Designing a nanobody against YajD

A tryptophan, with arginines close by in the sequence, marks a helical part of the putative HNH nuclease YajD. Our nanobody faces these helices and a strand. All structures and binding effects here are computed, and may be mistaken.

The target, possibly one domain of the protein: MPTINKPKRKKPKTNNQYDSERRRIYNSERWRSLRLRKFAANPLCEVCEEKGLTVPAEDIHHIKSFMGTDDRVTRNQLAYDMENLMSLCKRCHQIEHNKL

The starting binder: QVQLQESGGGLVQAGGSLRLSCAASGNPFGELFMGWYRQAPGKERELVAGIIDNGYLLYADSVKGRFTISRDNAKNTVYLQMNSLKPEDTAVYYCAVFKERDGSGFSIYAYWGQGTQVTVSS

Predicted structure:
Amino acid sequence: MPTINKPKRKKPKTNNQYDSERRRIYNSERWRSLRLRKFAANPLCEVCEEKGLTVPAEDIHHIKSFMGTDDRVTRNQLAYDMENLMSLCKRCHQIEHNKL
Amino acid sequence: QVQLQESGGGLVQAGGSLRLSCAASGNPFGELFMGWYRQAPGKERELVAGIIDNGYLLYADSVKGRFTISRDNAKNTVYLQMNSLKPEDTAVYYCAVFKERDGSGFSIYAYWGQGTQVTVSS
């Protein structure tokens, strides 16, 4: 069998490593403070507000997923960027997930 | 699961004062935020003042120095003392409580009062 060019990058993360990194972000005090700040600033679904509807937000959504990179510095920048957040109701949050 | 009872709204002359109260009943634990929003006709609902779970106070810039938020933990009641009222403060004021929704890390429940009208005349 020919020798393949193995990726020089880190091994792909397992599901346990994926979940561990995701939980690290969501359990951090930095995230908890930022999430609450964003929710307090935008307590209604931002998509529904654009349509003239008053619908409570339920989720703080990352516009660009922080799990789309293996680089921890970039991951933290995406996770903790106030401008990378939306307040959404569950329906709109599901719709945003389906666009990925 | 959380019920909110607002009181203290009404009509007042510019320069006057009002005190709003909001009593929360039901499940009192896990509160992240308790505070006040307001909405004037044709405008978006905006934060006025709140108390977060670590005790820090939040105020809109437009009300700093005029409004004071406080909480009686024994009664699970938040108060908004509104001094030096202006016609621009005219709005429906809503009490809000935010709680952790689940273990996801990104979900929050917001509970809202029915609102109380504050009208500030010239």

Numbering runs sequentially along each chain, not by an antibody scheme. Mutations are always in the binder, and each mutant is built on and compared with the running best.

Mutant 1. Does L32Q/R101Y/S104R bind more tightly or more loosely than the starting design? Result: More loosely, by prediction, so it is set aside. In CDR1, Q32 still rests against target L36. In CDR3, position 101 loses its salt bridge to target E58, and position 104 its backbone hydrogen bond to target R23. These losses may matter, but no single mutation can be blamed.

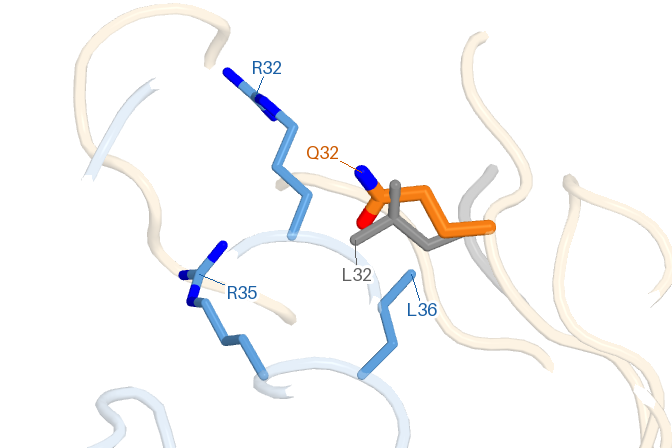
L32Q beside target R32, R35 and L36, with the old side chain gray, the new one orange and target residues blue. Dashes in these pictures mark polar contacts in a single prediction; the text counts only contacts that most of the models share.

Mutant 2. Does binding survive I108L intact? Result: Yes, it is predicted to be about the same, and the running best stays. Leucine keeps this CDR3 position's contacts with target R35 and F39 and its backbone bond to target E58, while also reaching target L36. The two similar hydrophobic side chains seem interchangeable here.

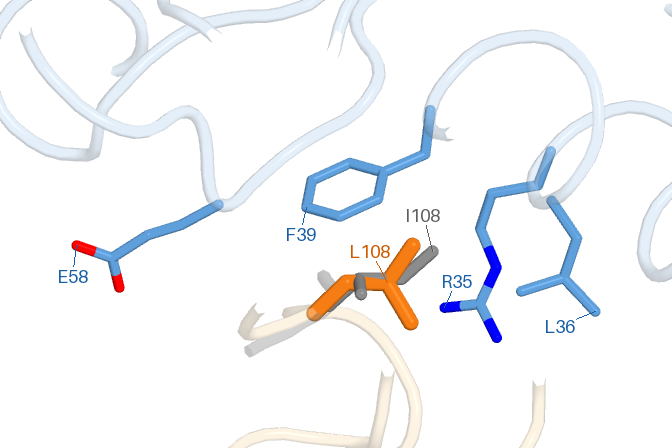
I108L with target R35, L36, F39 and E58.

Mutant 3. Does E100P/F106Y/I108L hold onto the target as well as before? Result: Yes, and better in the model, making it the running best. In CDR3, P100 trades a salt bridge with target R35 for packing against R35 and L36. Y106 keeps target D59, I60 and H93 but leaves Y26. Binder E31 gains a salt bridge to target R32. Since I108L alone changes little, the gain probably involves one or both of the other mutations.

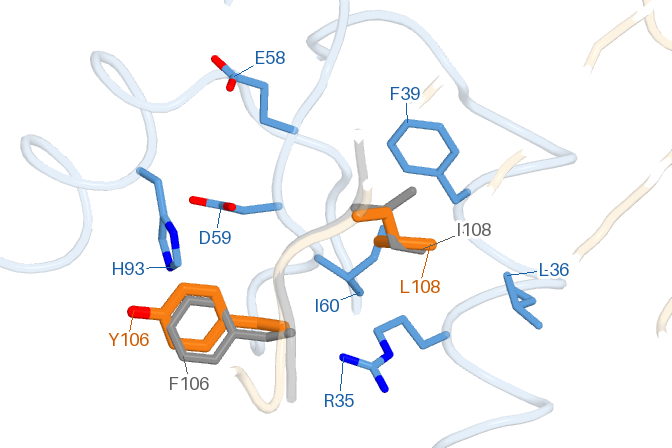
F106Y and I108L with target R35, F39, E58, D59, I60 and H93.

Mutant 4. Does D53W strengthen the binder's hold? Result: No, predicted binding gets weaker, and the mutation is dropped. This CDR2 aspartate has no steady contact, and tryptophan only grazes target L36. Meanwhile binder E31 loses target R32, and binder F33 loses target A40. In this pose, the large ring seems to disturb more than it adds.

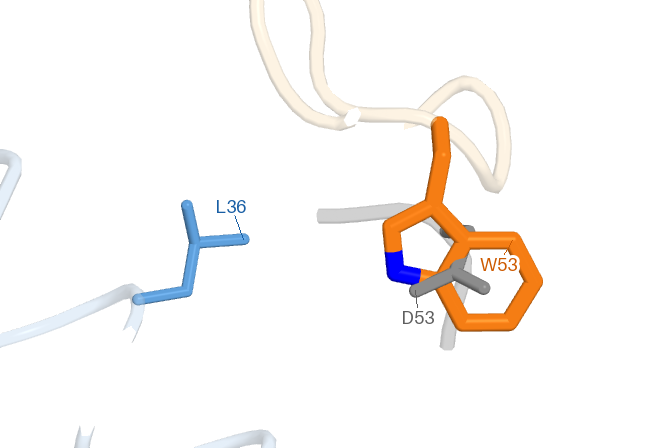
D53W with target L36.

Mutant 5. What does E31I do to affinity? Result: Predicted affinity falls sharply, so E31 stays. This CDR1 glutamate forms a salt bridge with target R32, despite the like charge of target E29 nearby. Isoleucine finds no steady partner, and binder P100 and S104 lose target R35. Binder D53 now pairs with target R32, apparently without making up the loss.

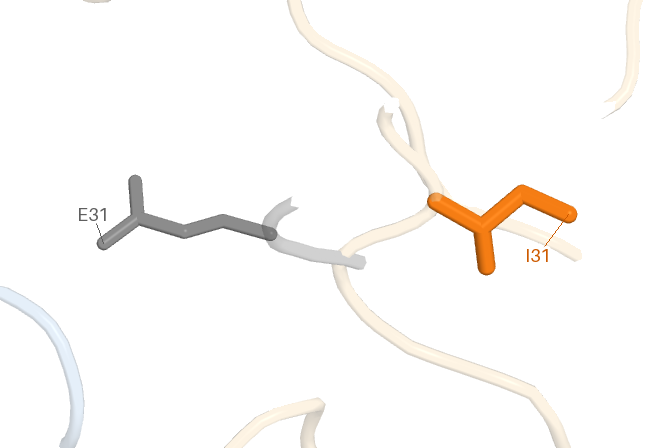
E31I, with the old binder laid onto the new pose and no target residue near enough to draw.

Mutant 6. If we introduce S107I, does binding go down? Result: Yes, steeply in the prediction, and S107 is kept. This CDR3 serine hydrogen-bonds to target D59 and K90. Isoleucine has no hydroxyl to offer these charged partners, a plausible cause, though the mutant cannot be placed reliably enough to check.

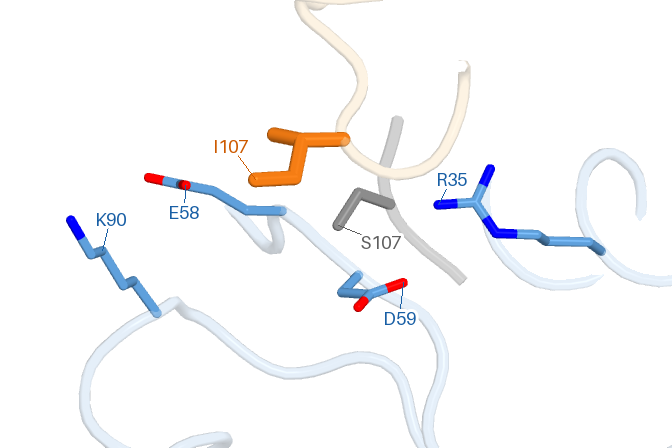
S107I with target R35, E58, D59 and K90.

Mutant 7. Is S104R a tighter or a looser binder? Result: Looser, as modelled, and it is discarded. The backbone of S104 in CDR3 hydrogen-bonds to target R35, whereas arginine merely brushes that residue. Binder E31 also loses its salt bridge. A long, positive side chain probably suits this arginine-rich surface poorly.

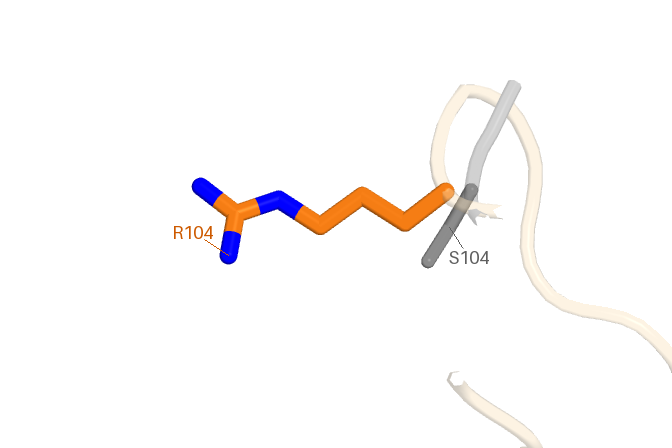
S104R, with no target residue near enough to draw.

Mutant 8. Does binding come through F98L/G105K/Y106V unharmed? Result: No, it is predicted to weaken greatly, and none of these is kept. In the running best's CDR3, F98 lies against target F39, A40 and P43, G105 bonds through its backbone to target W31 and R35, and Y106 meets target D59 and H93. Losing the rings or adding a positive charge could each hurt, but no trustworthy pose emerges to explain the result.

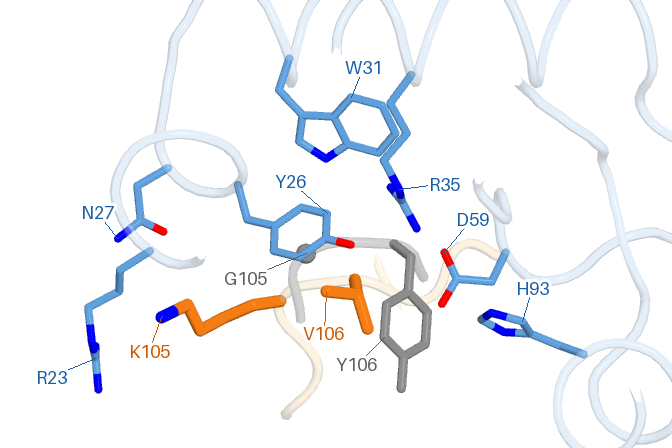
Y106V and G105K with target Y26, W31, R35, D59 and H93.

Mutant 9. Does G105L hold on as well as the running best? Result: No, its computed hold is far weaker, so it is set aside. Leucine reaches target Y26 and keeps the backbone bond to target W31, but loses the one to R35. Binder E31 and F33 also lose contacts, suggesting that fitting leucine in shifts the wider interface.

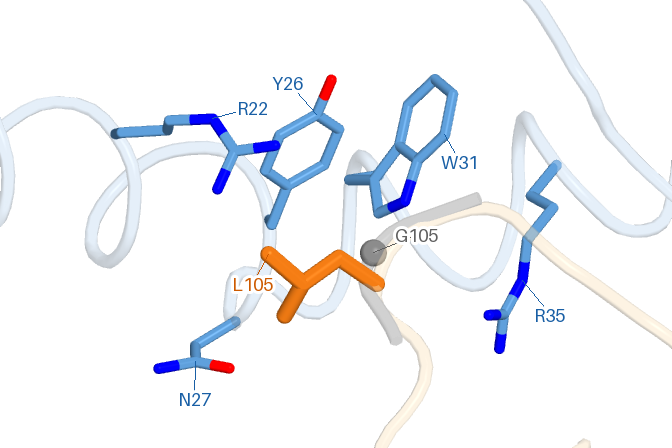
G105L with target R22, Y26, W31 and R35.

Mutant 10. Does G105P strengthen binding? Result: Yes, predicted binding improves, and this becomes the running best. Proline packs against target Y26 while keeping both backbone bonds, to target W31 and R35. Its compact ring seems to add contact without the disruption leucine causes, and may also steady the loop.

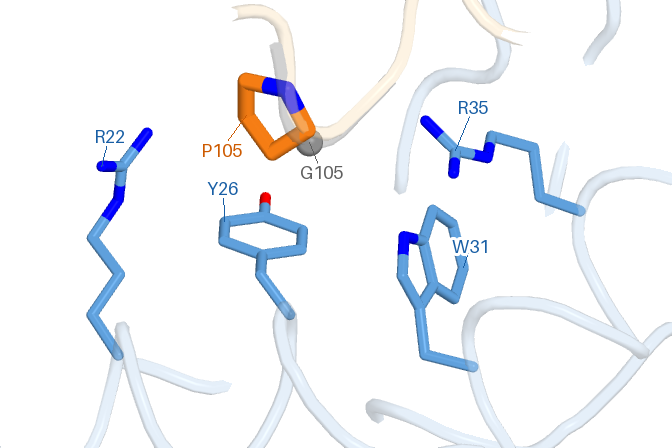
G105P with target R22, Y26, W31 and R35.

Mutant 11. How does Y56R/S107E/A110R affect affinity? Result: Expected affinity drops greatly, and the running best stands. Beforehand, Y56 in CDR2 lies against target R37, S107 bonds to target D59 and K90, and A110 in CDR3 touches target F39. The mutations could bring like charges next to target R37 and D59, but the pose is too uncertain to confirm this.

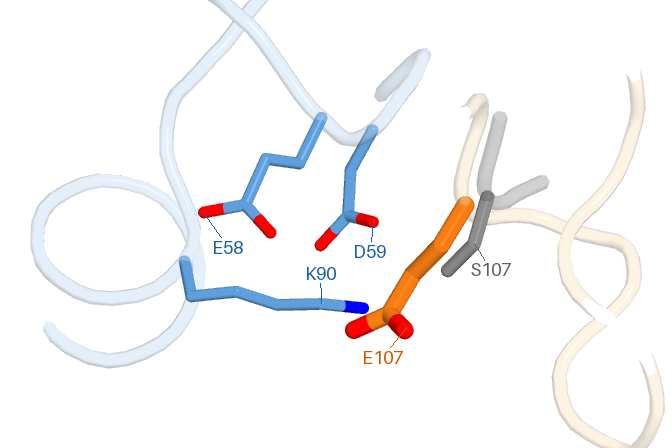
S107E, laid onto the earlier design's pose, with target E58, D59 and K90.

Mutant 12. With F33L, does binding go down? Result: Yes, it drops in the model, so F33 stays. Both side chains at this CDR1 position touch target A40, but binder I52 loses target R37. The larger ring may support neighbouring contacts, though the evidence is thin.

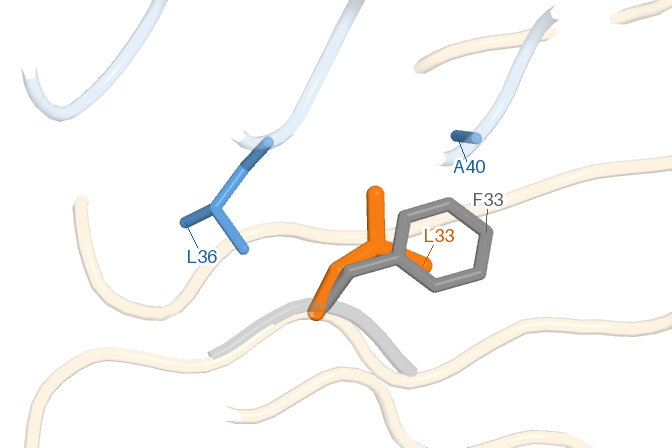
F33L with target L36 and A40.

Mutant 13. Does L32D tighten or loosen binding? Result: Neither, as predicted binding is about the same, and L32 is retained. By now this CDR1 leucine only skims target L36, as does aspartate. A position so marginal to the interface can apparently accept a charge.

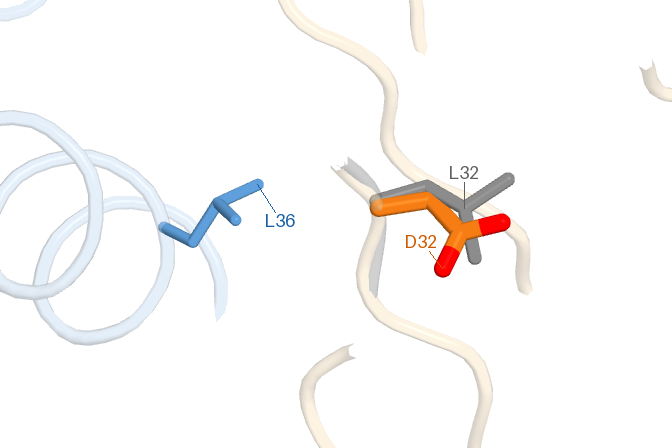
L32D with target L36.

Mutant 14. Is binding intact after I52V/Y106N/S107Y? Result: No, modelled binding weakens, and the mutant is dropped. The shorter V52 in CDR2 keeps target L36 but loses R37. N106 bonds to the backbone of target I60 but gives up packing on D59 and H93. Y107 contacts target E58, D59 and H93, yet lacks serine's hydrogen bonds to D59 and K90. The shares of these changes cannot be separated.

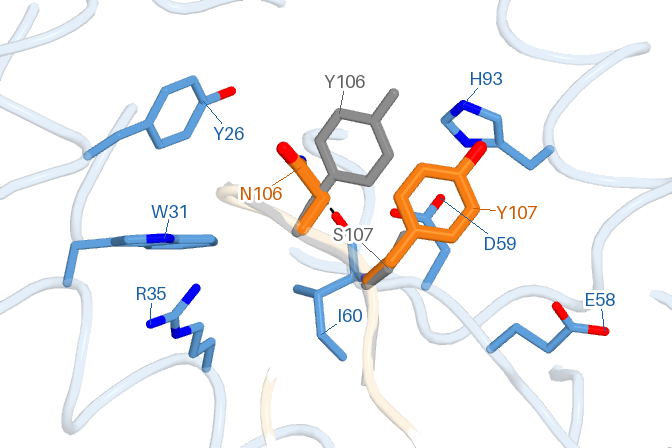
Y106N and S107Y with target E58, D59, I60 and H93.

Mutant 15. Does F98Y grip the target as well as before? Result: No, less well by prediction, so F98 remains. Tyrosine keeps target F39 and A40 but loses P43. Its added hydroxyl may fit this nonpolar patch poorly.

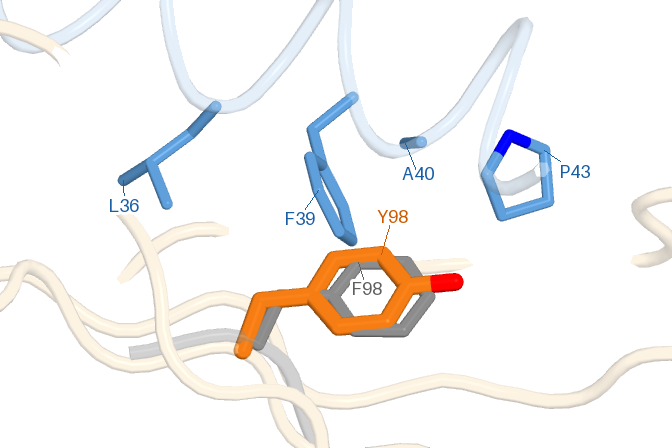
F98Y with target F39, A40 and P43.

Mutant 16. Does I52L/F98I/A110M strengthen the hold? Result: No, computed binding gets weaker, and none is carried forward. L52 adds target S33 and M110 adds target P43, but I98 loses P43 and binder E31 loses its salt bridge to target R32. The added contacts do not appear to compensate, though no mutation is tested alone.

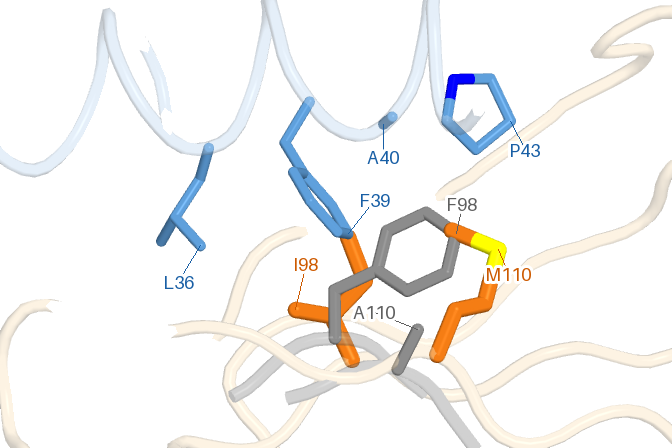
F98I and A110M with target L36, F39, A40 and P43.

Mutant 17. What does D53W do to affinity on the current running best? Result: Predicted affinity increases, and this is the new running best. Where aspartate only grazes target L36, tryptophan lies across target R32, S33 and L36, and binder E31 keeps its salt bridge. The sequence differs from mutant 4 only by G105P, which may hold the binder in a pose that accommodates the ring. A mutation's value can depend on its background.

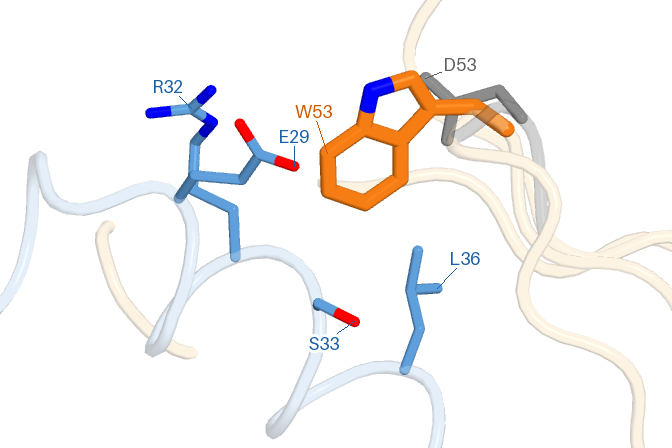
D53W with target E29, R32, S33 and L36.

Mutant 18. If we make N54G/P100L/L108R, does binding go down? Result: Yes, the predicted drop is large, and the running best stays. Before mutation, N54 in CDR2 hydrogen-bonds to target S33, P100 rests on target R35, and L108 sits against target L36 and F39. Glycine removes a bonding side chain and arginine brings charge to a hydrophobic patch, but without a dependable pose the cause stays uncertain.

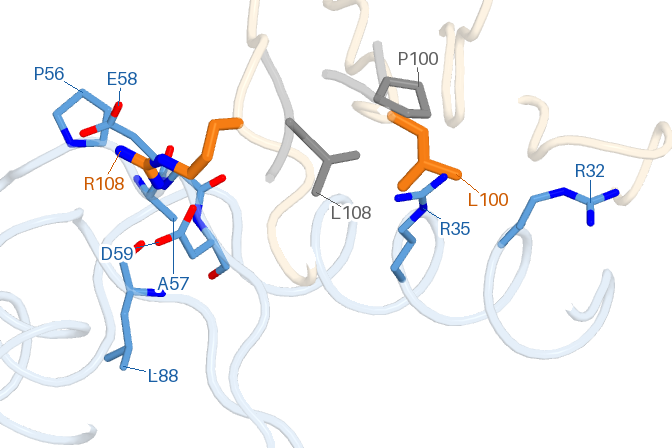
L108R and P100L, laid onto the earlier design's pose, with target R32, R35, E58 and D59.

The overall best is mutant 17, carrying D53W/E100P/G105P/F106Y/I108L. It is predicted to bind far better than the starting design, with a confidently modelled interface.

Its sequence: QVQLQESGGGLVQAGGSLRLSCAASGNPFGELFMGWYRQAPGKERELVAGIIWNGYLLYADSVKGRFTISRDNAKNTVYLQMNSLKPEDTAVYYCAVFKPRDGSPYSLYAYWGQGTQVTVSS

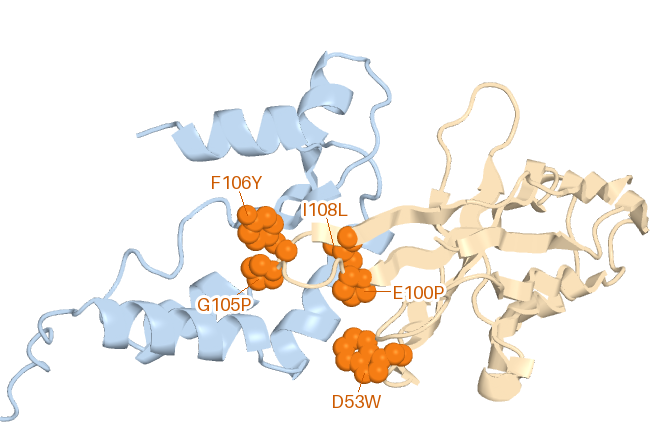
The final complex, with the target pale blue, the binder pale orange and side chains that differ from the start as orange spheres.

What does this target want? The predictions favor a CDR3 that bonds through its backbone to target W31, R35, E58 and I60. Along that loop, they favor compact proline at binder 105, against target Y26, and serine at 107, for target D59 and K90. The best design also has proline at 100 and tyrosine at 106, whose separate contributions are unknown.

For the nonpolar patch of target L36, F39, A40 and P43, the predictions favor phenylalanine at binder 33 and 98, with leucine or isoleucine at 108. Near target R32, they favor glutamate at binder 31 and, once P105 is present, tryptophan at 53. They argue against arginine at binder 104, leucine at 105, isoleucine at 31 or 107 and tyrosine at 98, and more broadly against new contacts that cost existing hydrogen bonds or the salt bridge to target R32.